The target is a putative ribosomal-protein-alanine acetyltransferase from Rhodobacterales, possibly one domain of it.

Target sequence: MTTPAALAATHALAFTDQRPWSADEFADLMDQFGVAVIGDAHSFILTRTIAGEAEILTLATAPAHQRKGLARNHLKTLLEQRLDRVFLEVAVNNVPAIALYTAAGFQIIGRRRHYYHLTSGEMVDAQVMAWAPKP

Starting nanobody, numbered sequentially: QVQLQESGGGLVQAGGSLRLSCAASGIIVSDYILAWYRQTPGKQRERIAIITPSGRTDYVDSVKGRFTISRDDAKNTMYLQMNSLIPEDTAVYYCNLDRLRGQKFLNFWGRGTQVTVSS

Backbone model:
Amino acid sequence: MTTPAALAATHALAFTDQRPWSADEFADLMDQFGVAVIGDAHSFILTRTIAGEAEILTLATAPAHQRKGLARNHLKTLLEQRLDRVFLEVAVNNVPAIALYTAAGFQIIGRRRHYYHLTSGEMVDAQVMAWAPKP
Amino acid sequence: QVQLQESGGGLVQAGGSLRLSCAASGIIVSDYILAWYRQTPGKQRERIAIITPSGRTDYVDSVKGRFTISRDDAKNTMYLQMNSLIPEDTAVYYCNLDRLRGQKFLNFWGRGTQVTVSS
């Protein structure tokens, strides 16, 4: 179904201003404890879950499949699991992703300065965002 | 440049306790997932305990209730408290740091410390 090479291809198409992750990097991640893929090569979330706490490592939707609600549906699938907390880091200039996460109930909890090196040579901060189920 | 140094291993009689330490230098552990692994001769390395940056823990069944992983981020150190030791716990114990973000395929191992549990 979903191979590291297919995920890497979608990641490269979705993240044109950041270093794309290679197929080997996806393969290494997928072998690690707690790592899972939600979705497929058209749109996916790569997560790592340990002891009820999940991190979104990346979320990518191929441009041909964007604006069809795929990422939102996959995010809903993740948040319907029995998780105590979900967190992520996202480039401050990735306005569409931040809007997606905010609409799903994530809140900004921190900021990491000069976290991403863009292919342009520019460095941008990461927003740290977190979600928890409502009491 | 990054170094992880385990200490606290040794010989102990069954029923005894040991506390392993893993001190890190060249890296700040507070954002890392920290884990203990062990390996016996002829077997693959087994993850036995894990602790997240938020302090959440998980254990394999064979050590649950007997071993406790902890972290002291101010001292850049993690620990494994091992109680009620049995001969099957005899192994080389390794600490591990794992972080997967940004420029971020960082996975670091200690050199290991021997734990030997006698009958």

Every structure and every effect on binding described here is computed, not measured in an experiment.

## Variant 1: I50R

The first template is the starting nanobody, which has no reliable modelled pose and so no contacts to assign. Does I50R, in its CDR2, make a stronger binder, a weaker one, or no difference?

A weaker one, by prediction. The pose stays uncertain, so contacts cannot explain why, and the template stands.

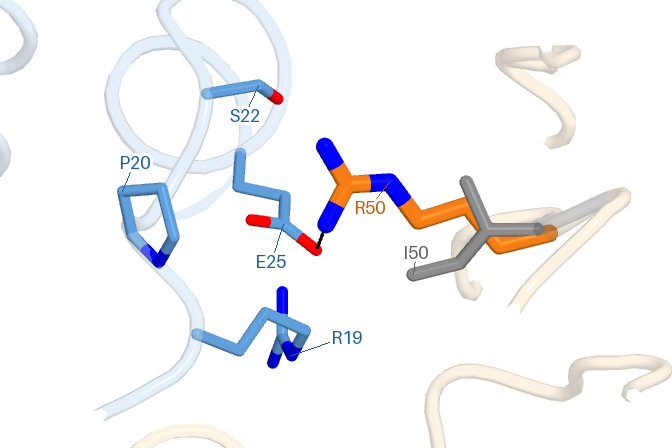
Binder mutation I50R near target R19, P20, S22 and E25, with the old binder overlaid on the new pose, the old side chain gray, the new one orange and target residues blue. Here and below, any dashes link polar atoms that lie close in one sampled model; the description keeps to bonds found in a majority of the models.

## Variant 2: S54R

How does binding shift, if at all, when S54R replaces a small CDR2 side chain with a long, positive one?

It is predicted to shift downward. Neither design settles into a pose that could supply a reason, and the mutation is dropped.

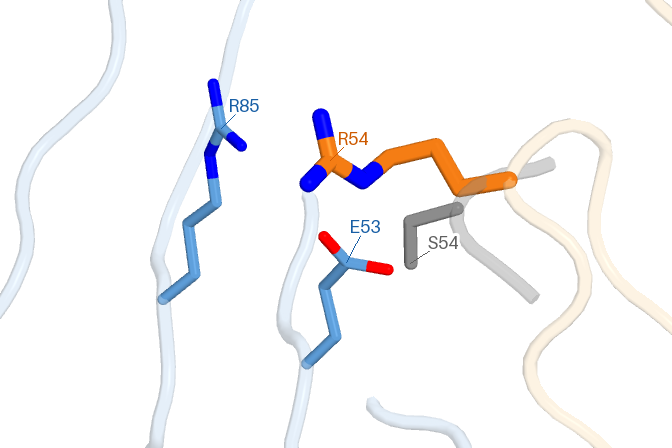
Binder mutation S54R with target E53 and R85.

## Variant 3: I50L and L100Y

What is expected from pairing I50L in CDR2 with L100Y in CDR3, where the existing contacts are also unknown?

Binding is likely impaired relative to the template. The placement remains unresolved, neither mutation can be singled out, and both are discarded.

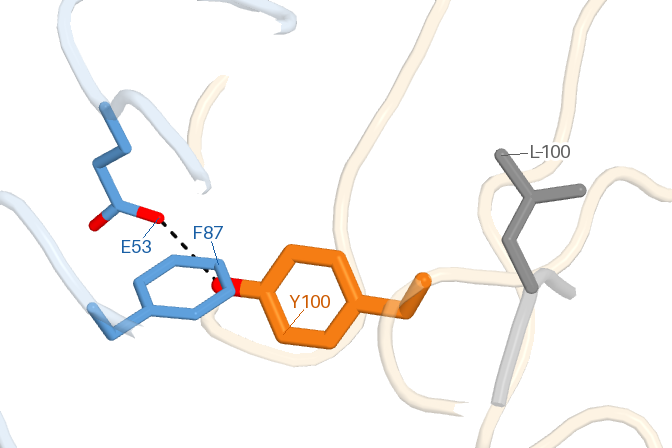
Binder mutation L100Y with target E53 and F87, the old binder overlaid on the new pose.

## Variant 4: D58I and R99K

Binder D58 in CDR2 and R99 in CDR3 have no established partners. Would D58I with R99K compromise the hold on the target?

Unlikely; the hold is predicted to tighten, and this variant becomes the template. A credible pose now appears. Binder I58 rests against target F33, I50 and A51, a nonpolar patch that plausibly suits isoleucine better than aspartate. Binder K99 forms salt bridges with target E55 and E89, though it also lies near the positive R112. Either mutation, or both, could account for the gain.

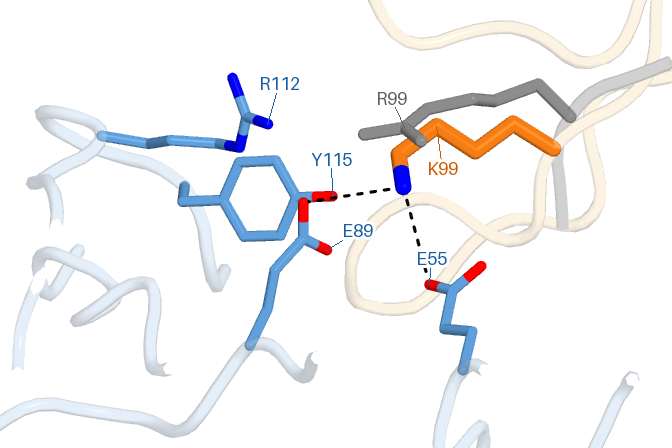
Binder mutation R99K with target E55, E89, R112 and Y115.

## Variant 5: S54T and F105L

Binder S54 hydrogen-bonds to target E53, and F105 in CDR3 lies against target L29. Is S54T with F105L stronger, weaker or unchanged?

Weaker, in the model, so the template stays. T54 keeps the hydrogen bond and adds packing against E53, while L105 still meets L29. Leucine may cover that surface less well than an aromatic ring, but the pair does not separate the two effects.

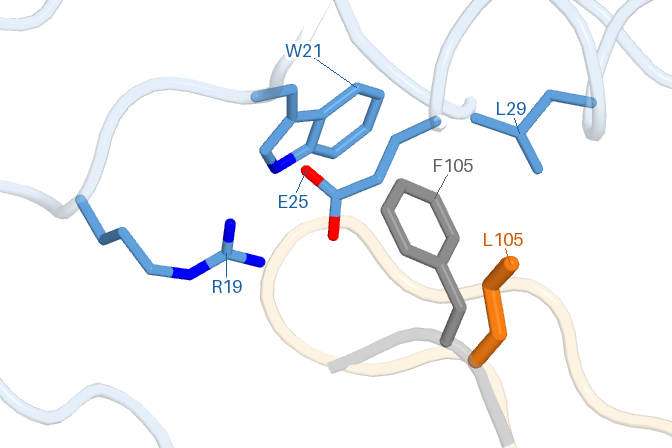
Binder mutation F105L with target R19, W21, E25 and L29.

## Variant 6: F105L

Which way does binding move when F105L alone alters the binder's contact with target L29?

Predicted binding falls sharply, and the mutation is rejected. The model can no longer place the binder reliably. This suggests that the broad phenylalanine ring helps anchor CDR3 in a way the smaller leucine cannot.

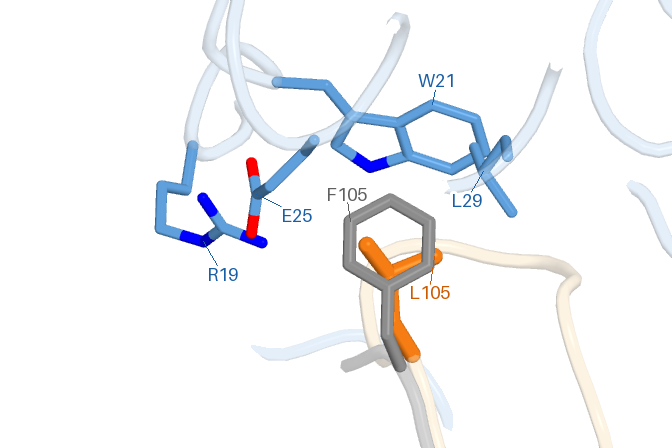
Binder mutation F105L with target R19, W21, E25 and L29.

## Variant 7: D98N

Binder D98 in CDR3 forms a salt bridge with target R48. What is the expected outcome of D98N, which keeps the size but removes the charge?

Binding is likely much improved, and this variant becomes the template. N98 hydrogen-bonds to R48, and the backbone of binder Q103 gains a hydrogen bond to target W21, while binder D31 loses its salt bridge with target R112. A neutral amide may be easier to bury than a carboxylate, or may let CDR3 settle better.

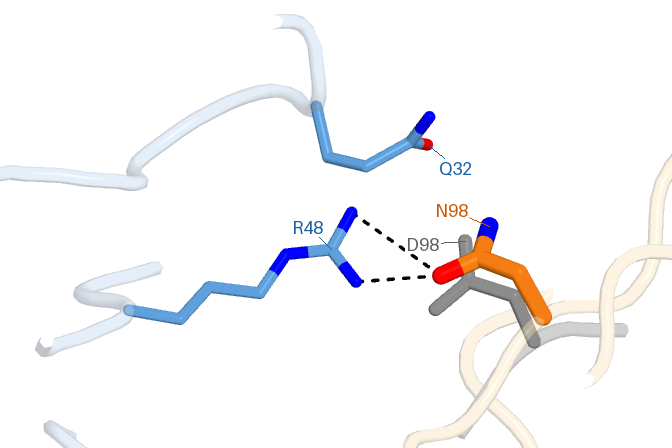
Binder mutation D98N with target Q32 and R48.

## Variant 8: R56P and Q103I

Binder R56 in CDR2 forms salt bridges with target E53 and D84, hydrogen-bonds to the A51 backbone and packs against all of them. Binder Q103 hydrogen-bonds to target Q18 and the H117 backbone, leans on Y116, and bonds through its own backbone to R19 and W21. Would R56P with Q103I loosen the hold?

Yes, severely, according to the prediction, and neither is kept. The pose moves, leaving P56 against only E53 and I103 against target W21 and E25. Binder T52 and L100 find new partners, but I58 leaves target F33, L100 leaves W21, and G102 loses its bond to Y115. Stripping polar anchors from both loops probably outweighs the new contacts.

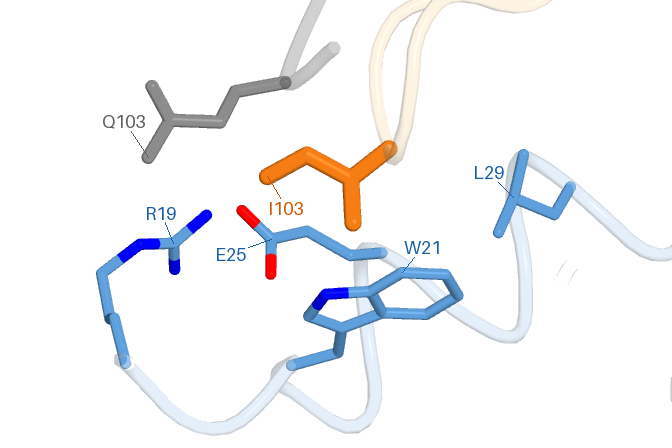
Binder mutation Q103I with target R19, W21, E25 and L29, the old binder overlaid on the new pose.

## Variant 9: S54T

Binder S54 still hydrogen-bonds to target E53. Does S54T alone strengthen binding, weaken it or leave it alone?

The prediction is essentially no change, so serine stays. T54 preserves the bond and adds packing on E53, and binder D31 regains its salt bridge with target R112. The shared hydroxyl seems to be enough here, which fits F105L being the likelier cause of the loss in variant 5.

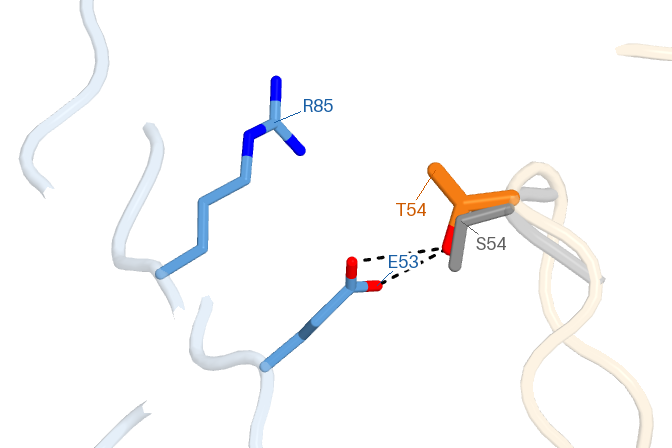
Binder mutation S54T with target E53 and R85.

## Variant 10: R56K and F105L

Binder R56 engages target A51, E53 and D84, while F105 now rests on target L29 and Q32. How does binding shift with the conservative pair R56K and F105L?

It shifts far downward in the model, and the template stands. K56 keeps the salt bridges but loses the bond to the A51 backbone and the packing on D84. L105 touches target D28, L29 and Q32, and binder Q103 loses its backbone bond to target W21. Since F105L alone is costly on the earlier template, lysine's share of the loss is uncertain.

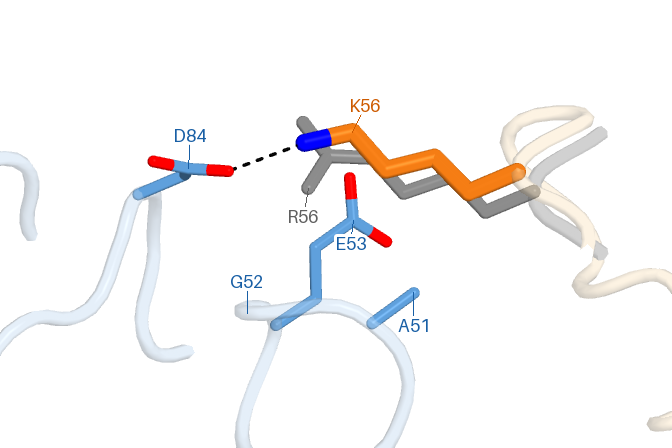
Binder mutation R56K with target A51, G52, E53 and D84.

## Variant 11: K104R

Binder K104 in CDR3 only grazes target R19. What should be expected of K104R?

Binding is likely comparable to the template, which is retained. R104 sits close to the similarly charged R19, and binder F105 picks up contact with target D28. These effects may cancel, or this peripheral position may simply matter little.

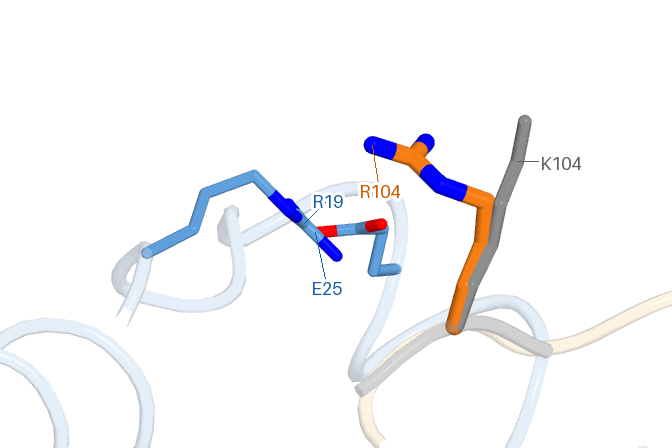
Binder mutation K104R with target R19 and E25.

## Variant 12: R56D and G102L

Binder R56 pairs with target E53 and D84, and the backbone of G102 in CDR3 hydrogen-bonds to target Y115. Would R56D with G102L undermine the hold?

Yes, the predicted loss is large, and both are dropped. No dependable pose remains. Aspartate would face acidic neighbors, and leucine could crowd a spot where glycine fits, but their contributions cannot be separated.

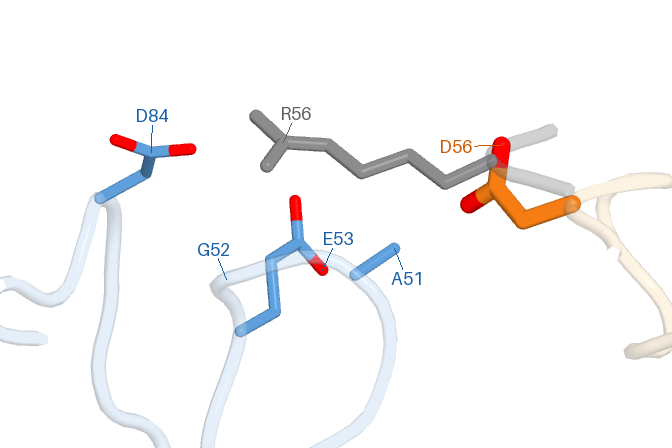
Binder mutation R56D with target A51, G52, E53 and D84.

## Variant 13: L100W

Binder L100 nestles against target W21 and L57. Is the L100W variant a stronger binder, a weaker one or about the same?

It is computed to be weaker, so leucine stays. W100 keeps those partners and reaches target L29 and E55, but binder Q103 loses its backbone bond to W21. The bulky ring probably nudges the loop out of its preferred position.

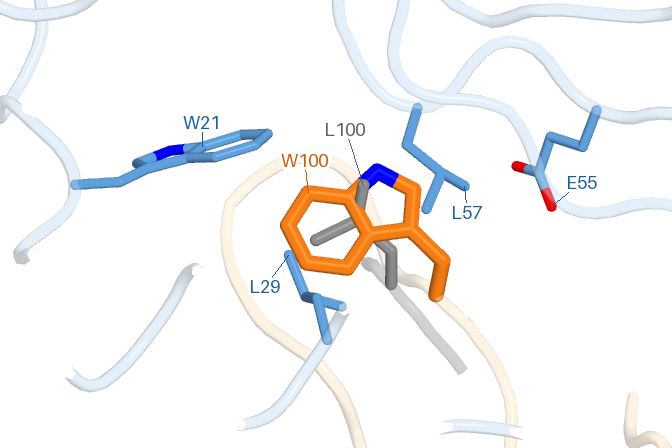
Binder mutation L100W with target W21, L29, E55 and L57.

## Variant 14: I58L and R101G

Binder I58 covers target F33, I50 and A51, and R101 in CDR3 lies against target Y115. Where does binding go with I58L and R101G?

Downward, by prediction, and the template is unchanged. L58 keeps the same partners, whereas G101 only brushes target E55, L57, E89 and Y115. Binder L100 trades target W21 for L29 and Q32, G102 loses its bond to Y115, and Q103 its bond to Q18, although D31 pairs with R112 again. The rearranged CDR3 points toward R101G, but neither mutation is tested alone.

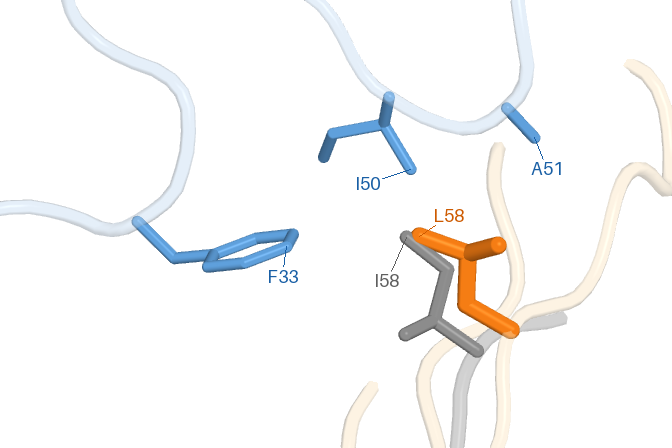
Binder mutation I58L with target F33, I50 and A51.

## Variant 15: R56L

Binder R56 makes both polar and packing contacts across target A51, E53 and D84. What outcome is expected from R56L alone?

Binding is likely greatly impaired, and arginine stays. L56 still lies against A51 and E53, but the salt bridges and the bond to the A51 backbone are gone. Packing alone appears unable to replace a charged hydrogen-bond donor at this acidic site.

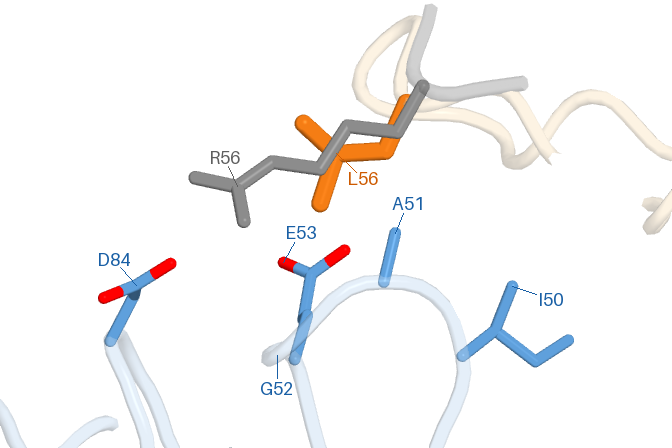
Binder mutation R56L with target I50, A51, G52, E53 and D84.

## The best design

Variant 7, carrying D58I, D98N and R99K, is the best overall. It has a well-defined modelled interface and is predicted to bind far better than the start.

Final sequence: QVQLQESGGGLVQAGGSLRLSCAASGIIVSDYILAWYRQTPGKQRERIAIITPSGRTIYVDSVKGRFTISRDDAKNTMYLQMNSLIPEDTAVYYCNLNKLRGQKFLNFWGRGTQVTVSS

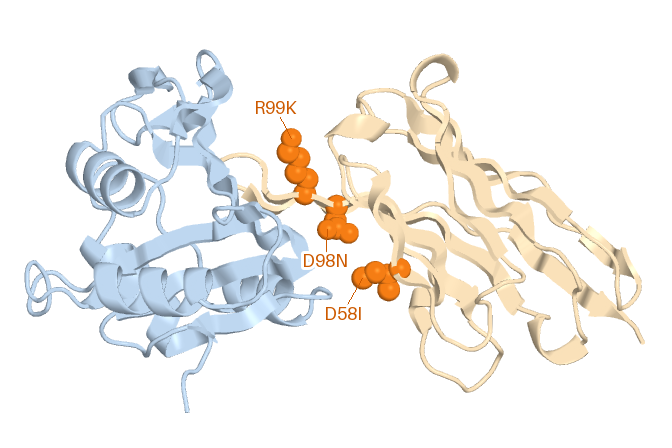
The whole final complex, with the target pale blue, the binder pale orange and side chains that differ from the start as orange spheres.

## What does this target want from a binder?

In CDR2, the predictions favor arginine at 56 against target A51, E53 and D84, and a small hydroxyl side chain at 54 beside E53. They favor nonpolar cover for target F33 and I50, supplied by binder I58 with help from I33, R47, I50 and T52.

In CDR3, they favor neutral asparagine at 98 facing target R48, leucine at 100 against W21 and L57, and phenylalanine at 105 on L29 and Q32. Binder R101, G102 and Q103 hold target Y115 to H117, and Q103 also reaches Q18, R19 and W21, though these positions are only mutated in pairs. The role of binder K99 is less clear, since the final model shows it near target R112 without its earlier salt bridges. Position 104 tolerates lysine or arginine.

The predictions argue against removing the arginine at 56, shrinking 105 to leucine, enlarging 100 to a bulky aromatic, or adding contacts at the expense of the hydrogen bonds that CDR3 already makes.